# Design review of a nanobody against an Exiguobacterium thioredoxin domain protein

The site on this Exiguobacterium thioredoxin domain protein poses a mixed chemical problem. A binder has to cover tryptophan, proline and isoleucine side chains while satisfying polar loop backbone and accommodating charges of both signs. All structures and binding outcomes here are computed predictions, not measurements.

Target sequence: MQPIHSSQQFDEATKDHGMVVFTTSWCPDCKRLDMYVDELVKDYPQFNWHVVDRDELPELSDAQEVRGIPSLLYYKDGVKQEHLHSANAKTEMQIRSFLDTIQA

Starting nanobody: QLQLVETGGGLVKPGGSLRLSCVVSGFTVSEYYMAWVRQAPGKELEWVSSIDQPVGFIYYEDSVKGRFTISTDNAKNTLYLQMSSLKPEDTAVYYCARLNIHNFEENYWGQGTQVTVSS

A model of the two together, with the target as the first chain:
Amino acid sequence: MQPIHSSQQFDEATKDHGMVVFTTSWCPDCKRLDMYVDELVKDYPQFNWHVVDRDELPELSDAQEVRGIPSLLYYKDGVKQEHLHSANAKTEMQIRSFLDTIQA
Amino acid sequence: QLQLVETGGGLVKPGGSLRLSCVVSGFTVSEYYMAWVRQAPGKELEWVSSIDQPVGFIYYEDSVKGRFTISTDNAKNTLYLQMSSLKPEDTAVYYCARLNIHNFEENYWGQGTQVTVSS
């Protein structure tokens, strides 16, 4: 996944089928996601995968309504189309079900 | 009413040690995700260490691994951070926090304790 370190990089990442994962290093559910995220990237190549450290970009994350971690947000043409809330992103099955519903 | 009160900060020389304490009231420390978070002057918050006892998870930031140890005394409802081999880069205000990773509006913070590492 390509890291995002600025609002400019975020704007570029969200132009065309951007899948943005909001995460932190100290989150247990984020560590579980780290164990299989490379497989998700390989299995869903239709998305441009990016990651935001919520603690690095807190204002950006708040503006996107990220209230928990991890969260997966899908963008098209700079507009958020889908939002997987962290309470529903605890297992690989939950994340894959979300990704499978998205037409990219 | 929830309270988190940090103590144990102070001035220490490089290579020294301190133990920070966070006495918690209004909730049981062993039931929640507890953290030590620091902020150096003019810098962003940095998550130093955390412990989620129900899940059995402990986190350390890379720069403190092997030097800092997070622990609890559940009988005293107290969270600790044992800091050793302190460096000038560890200078910051250290906050005790109760975190909710699924709802950031339910995070609770102490007032902070100043740690200064200087010759």

Numbering is sequential along each chain, and all mutations are in the binder. At the start, binder Y33, W47, F57, Y59, L99 and I101 surround target W26. In CDR3, I101 and F104 pair their backbones with target I69 and R67, respectively.

Step 1. N103Y seems to enhance predicted affinity. The CDR3 asparagine only grazes target R67, whereas tyrosine rests against target H85 and A87, probably covering surface that the small amide cannot reach. Binder F57 also gains contact with target C27, and binder I101 with target P28 and I69. The mutation is carried forward.

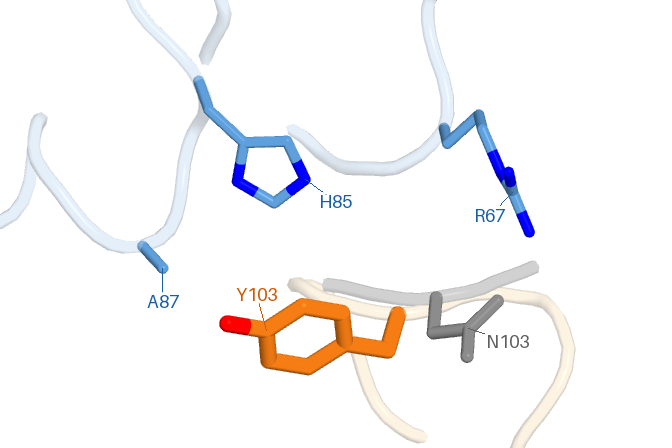
N103Y is shown with target R67, H85 and A87, with the old side chain gray, the new one orange and target residues blue. Throughout, dashed lines are the polar contacts of just the one model drawn; the text counts only contacts that most of the models share.

Step 2. F57Y+I101Y+H102R is predicted to be favorable. In CDR2, Y57 adds a hydrogen bond to the backbone of target W26. In CDR3, Y101 keeps the isoleucine's contacts and adds target C27. R102 replaces a hydrogen bond to target D29 with a salt bridge, although it packs less widely and lies near the target's positive R32 and K90. Any of these could explain the gain, and all three mutations are kept.

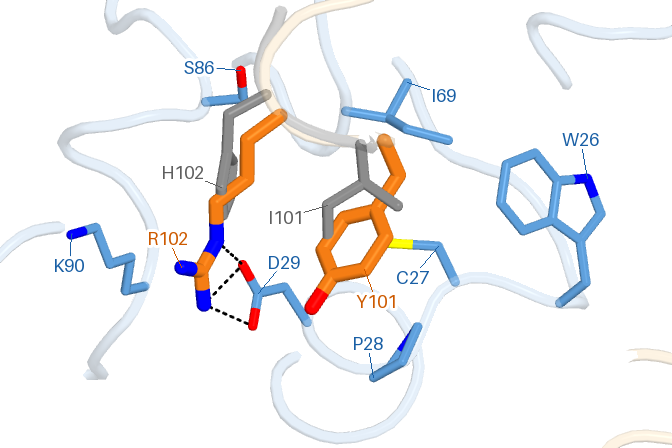
H102R and I101Y are shown with target W26, C27, D29, I69 and K90.

Step 3. Think of Y59L as a large downgrade to predicted binding. In CDR2, Y59 hydrogen-bonds to target S25 and lies against S25 and W26. The leucine variant cannot be placed reliably, so blaming the missing ring and hydroxyl is an inference. Y59 stays.

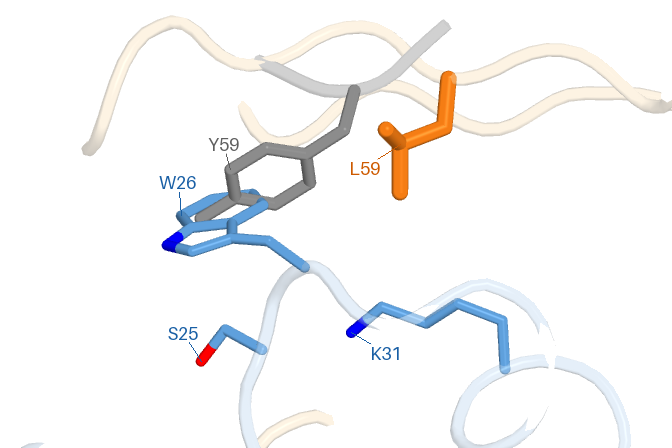
Y59L is shown with target S25, W26 and K31.

Step 4. The computed binding call for D52Y+Y57F+R102E is a loss. Position 52 in CDR2 has no stable target contact before or after. F57 gives up the hydrogen bond to target W26 and the contact with K31. E102 forms a salt bridge with target K90 but faces the like charge of D29. Either of the last two mutations could be responsible, and the set is dropped.

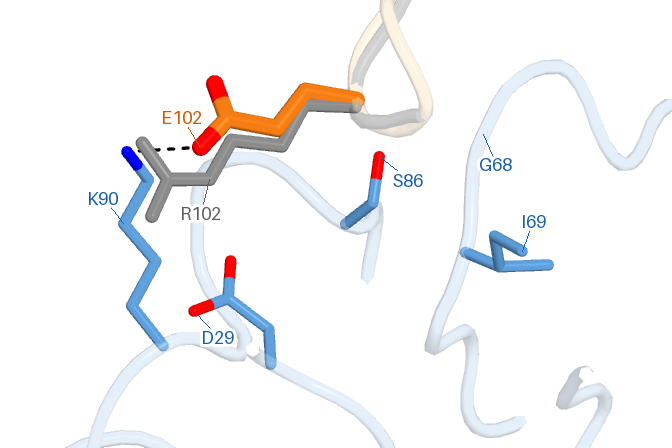
R102E is shown with target D29, S86 and K90.

Step 5. V55I+Y103F+N107T leaves the modelled hold on the target tighter than in the best design so far. In CDR2, the larger I55 reaches target P28, a nonpolar partner that valine does not steadily touch. F103 still covers target H85 and A87, so that packing needs no hydroxyl. Position 107 in CDR3 makes no lasting contact either way. The proline contact is a plausible but unisolated cause, and all three mutations are kept.

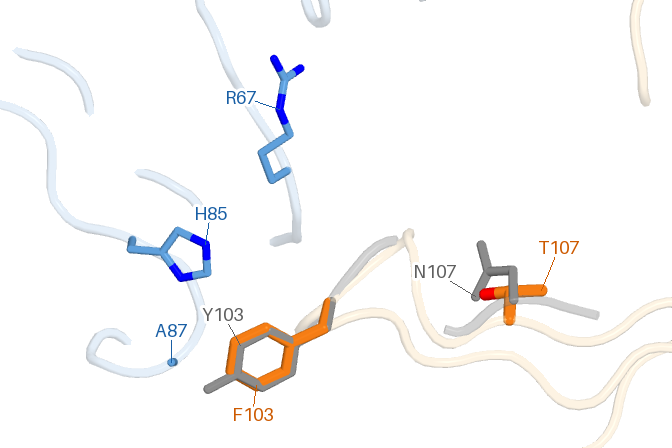
Y103F and N107T are shown with target R67, H85 and A87.

Step 6. Introduce Y59L on this new background and what you get is a steep decline in predicted binding. Leucine meets target P28 instead of S25 and W26. Binder W47 loses target D55, binder I55 loses P28, and binder Y57 loses its hydrogen bond to W26. This suggests that Y59 helps position the whole binding face, and it is retained.

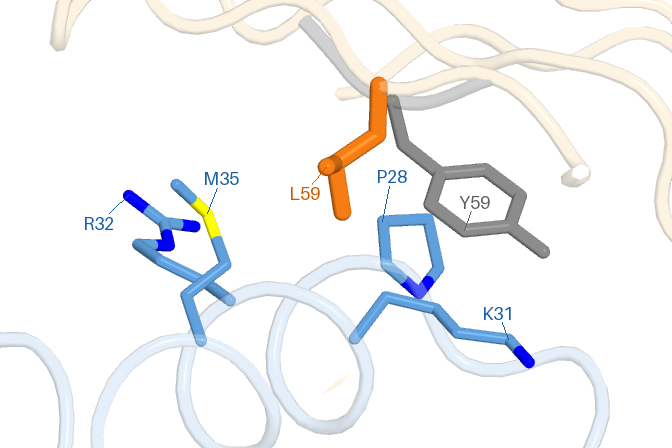
Y59L is shown with target P28, K31, R32 and M35, with the old binder laid onto the new pose.

Step 7. D52E+Y59R+Y101R seems to diminish predicted affinity sharply. D52 only brushes target P28, but the two tyrosines both lie against target W26. Flexible, charged arginines may replace those rings poorly, though no dependable structure emerges to show it. None of the mutations is kept.

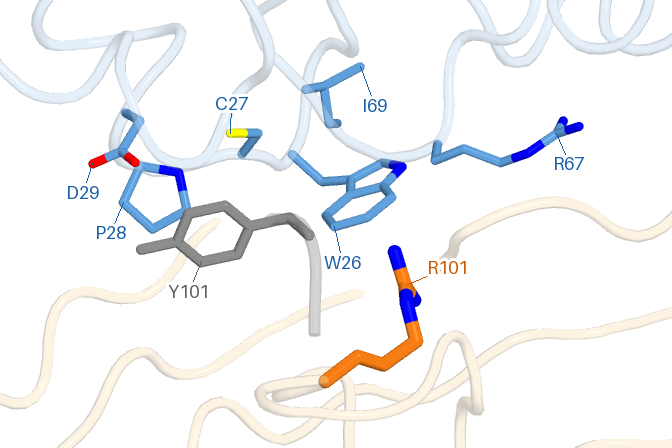
Y101R is overlaid on the earlier pose beside target W26, P28, D29 and I69.

Step 8. D52S+Y57F+R102H is predicted to be strongly unfavorable. It removes the Y57 hydroxyl and the arginine that pairs with target D29, and the variant's placement is uncertain. F57 and H102 both bind in models of earlier designs, so these reversions may not explain the whole loss. The set is discarded.

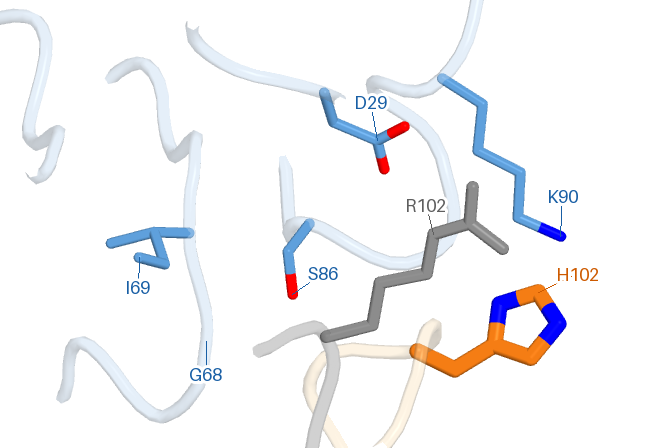
R102H is overlaid on the earlier pose beside target D29, S86 and K90.

Step 9. Think of Y57E as a downgrade to modelled binding. Glutamate keeps none of the tyrosine's contacts with target W26, P28 and K31, and forms no stable salt bridge with that lysine. Binder Y59 also loses target S25, and binder W47 loses target D55. A complementary charge apparently cannot replace the ring, so Y57 stays.

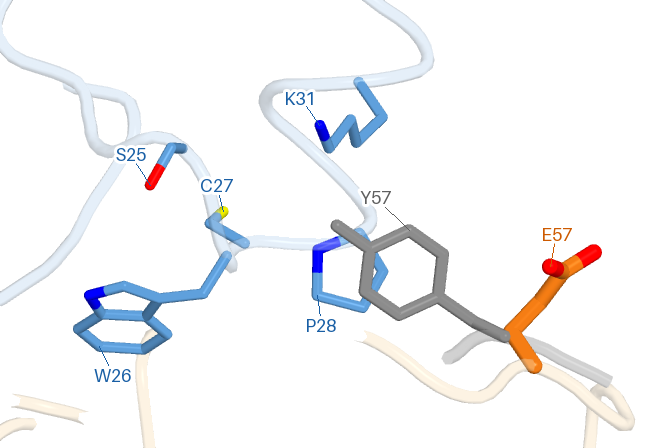
Y57E is shown with target S25, W26, P28 and K31.

Step 10. The computed binding call for N100D+R102D+F103Y is a large loss. Position 100 in CDR3 stays out of steady contact. D102 trades the salt bridge with target D29 for one with K90 and hydrogen-bonds along H85, S86 and A87. Binder Y103 loses target A87 and binder Y101 loses D29, while binder E105 gains a salt bridge to target R67. The new polar contacts apparently do not repay the losses, and the set is dropped.

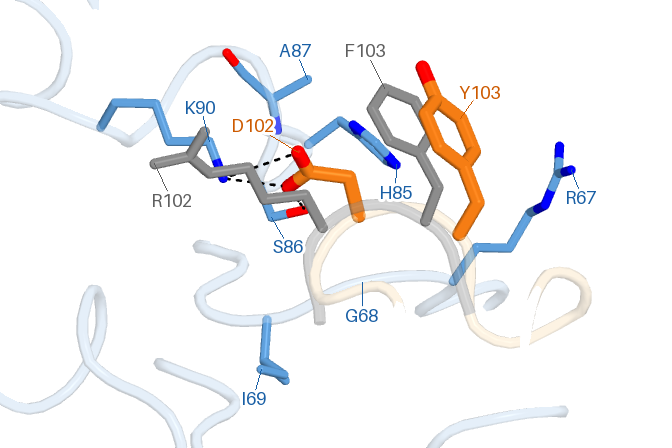
R102D and F103Y are shown with target H85, S86, A87 and K90.

Step 11. I55V+Y101F+R102D leaves the predicted hold far looser than in the best design so far. V55 no longer reaches target P28, F101 loses target D29, and D102 again turns to target K90. Binder Y33 and W47 part from target W26 and D55, respectively, although binder E105 again pairs with target R67. The cost cannot be assigned to one mutation, and none is kept.

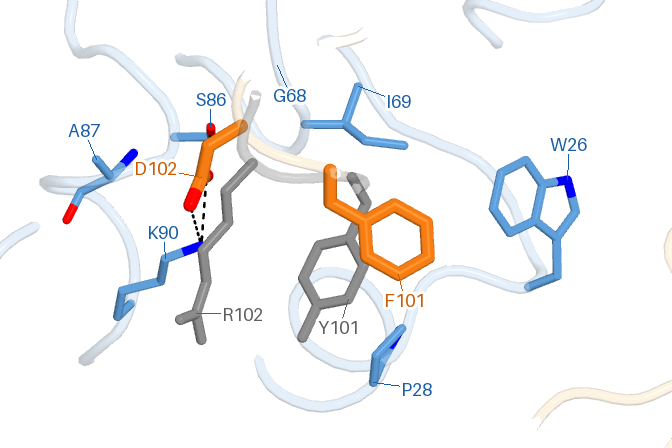
R102D and Y101F are shown with target W26, P28, I69, S86 and K90.

Step 12. Introduce Y59V+Y101N+F104Y and the result is a severe decline in predicted binding. Two rings beside target W26 disappear, and a hydroxyl is added to the CDR3 ring that covers target R54, R67, G68 and I69. Lost aromatic packing is a reasonable guess, but there is no trustworthy pose to check. The set is rejected.

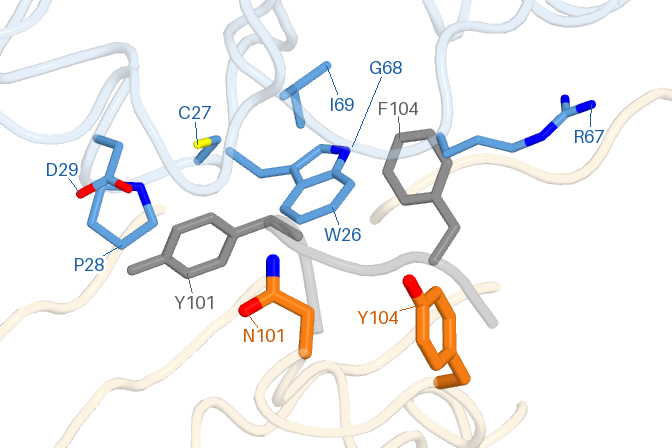
Y101N and F104Y are overlaid on the earlier pose beside target W26, D29, R67 and I69.

Step 13. I55L seems to diminish computed affinity. Leucine still touches target P28, but binder Y57 loses both its packing and its hydrogen bond with target W26. Since the two side chains are isomers, the branching probably matters through its effect on that neighbour. I55 stays.

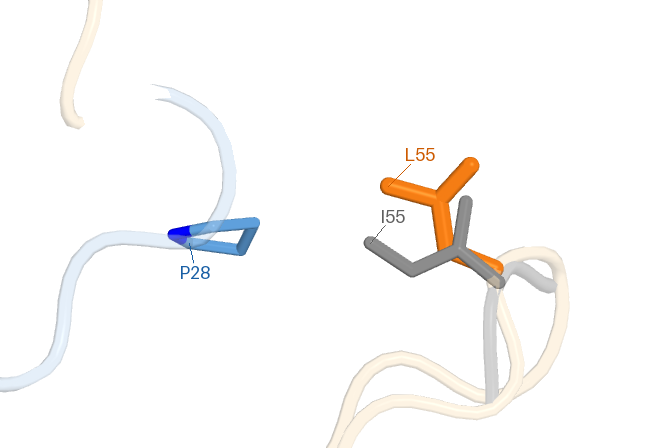
I55L is shown with target P28.

Step 14. Y57S is predicted to be strongly unfavorable. Serine makes no lasting target contact, and binder I55 loses target P28. Serine has a hydroxyl, but is presumably too short to deliver it to target W26 or to cover P28 and K31. Y57 is retained.

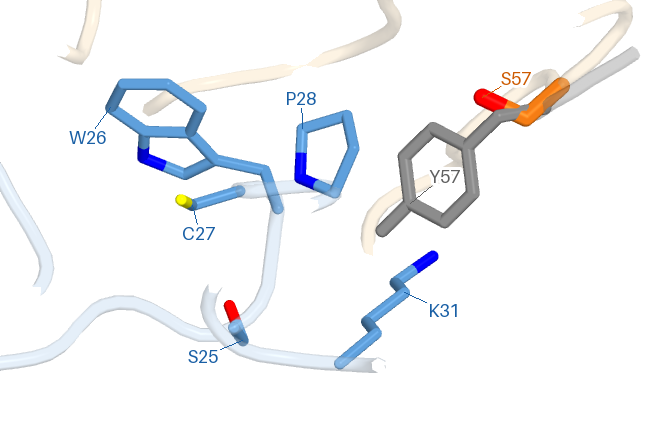
Y57S is shown with target W26, P28 and K31.

Step 15. Think of Y33I as a major downgrade to expected binding. In CDR1, Y33 hydrogen-bonds to the backbone of target W26 and leans on W26 and P28. Isoleucine offers neither ring nor hydroxyl, a likely cause, although the variant settles into no convincing pose. Y33 stays.

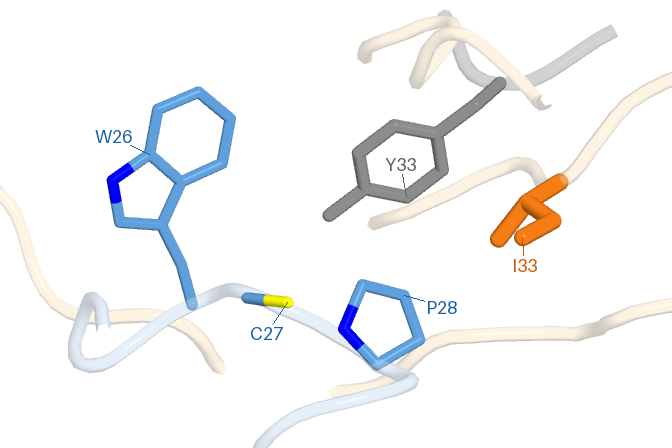
Y33I is shown with target W26, C27 and P28.

Step 16. The computed binding call for R102E alone is a large loss. Glutamate keeps the backbone hydrogen bond to target S86 and pairs with K90, but replaces attraction to target D29 with like charge. Binder Y57 and F103 also lose packing on target W26 and A87, respectively. Pairing with D29 therefore appears more valuable than pairing with K90, and R102 stays.

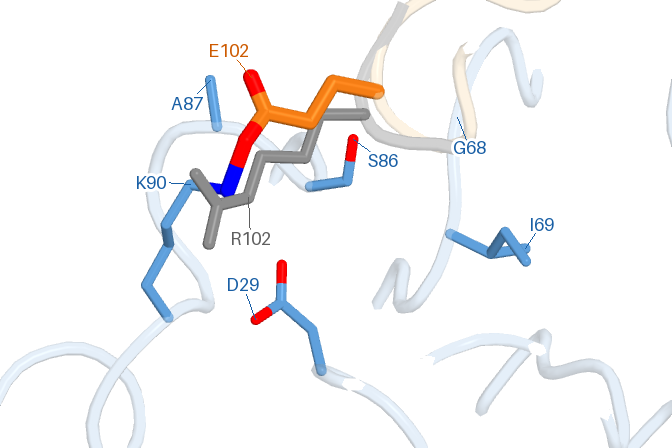
R102E is shown with target D29, S86, A87 and K90.

The best design overall comes from step 5 and carries V55I+F57Y+I101Y+H102R+N103F+N107T. It is predicted to bind far better than the start, and its interface is modelled with confidence.

Final nanobody: QLQLVETGGGLVKPGGSLRLSCVVSGFTVSEYYMAWVRQAPGKELEWVSSIDQPIGYIYYEDSVKGRFTISTDNAKNTLYLQMSSLKPEDTAVYYCARLNYRFFEETYWGQGTQVTVSS

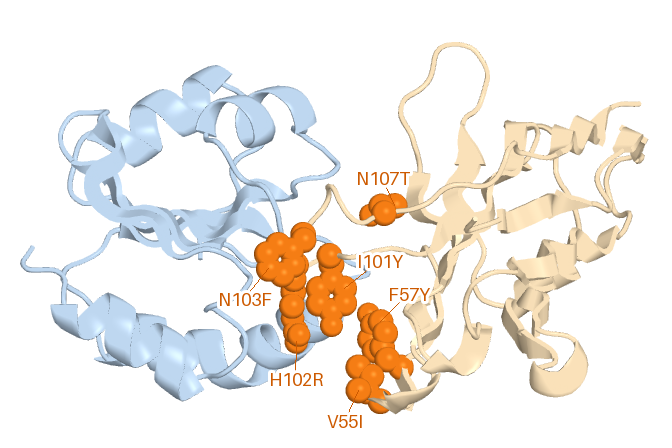
The final complex is shown with the target pale blue, the binder pale orange and side chains that differ from the start as orange spheres.

The predictions favor a largely aromatic enclosure of target W26 and P28, built from binder tyrosines 33, 57, 59 and 101 with support from W47 and L99. The evidence is firmest at 33, 57 and 59, where single nonaromatic replacements all weaken predicted binding. Beside target P28, binder position 55 prefers isoleucine to leucine.

In CDR3, the models favor R102 facing target D29, a ring at 103 over target H85 and A87, and backbone pairing from binder 101 and 104 to target I69 and R67. They argue against stripping rings from around target W26, and against an acid at binder 102, even when it gains a salt bridge to target K90.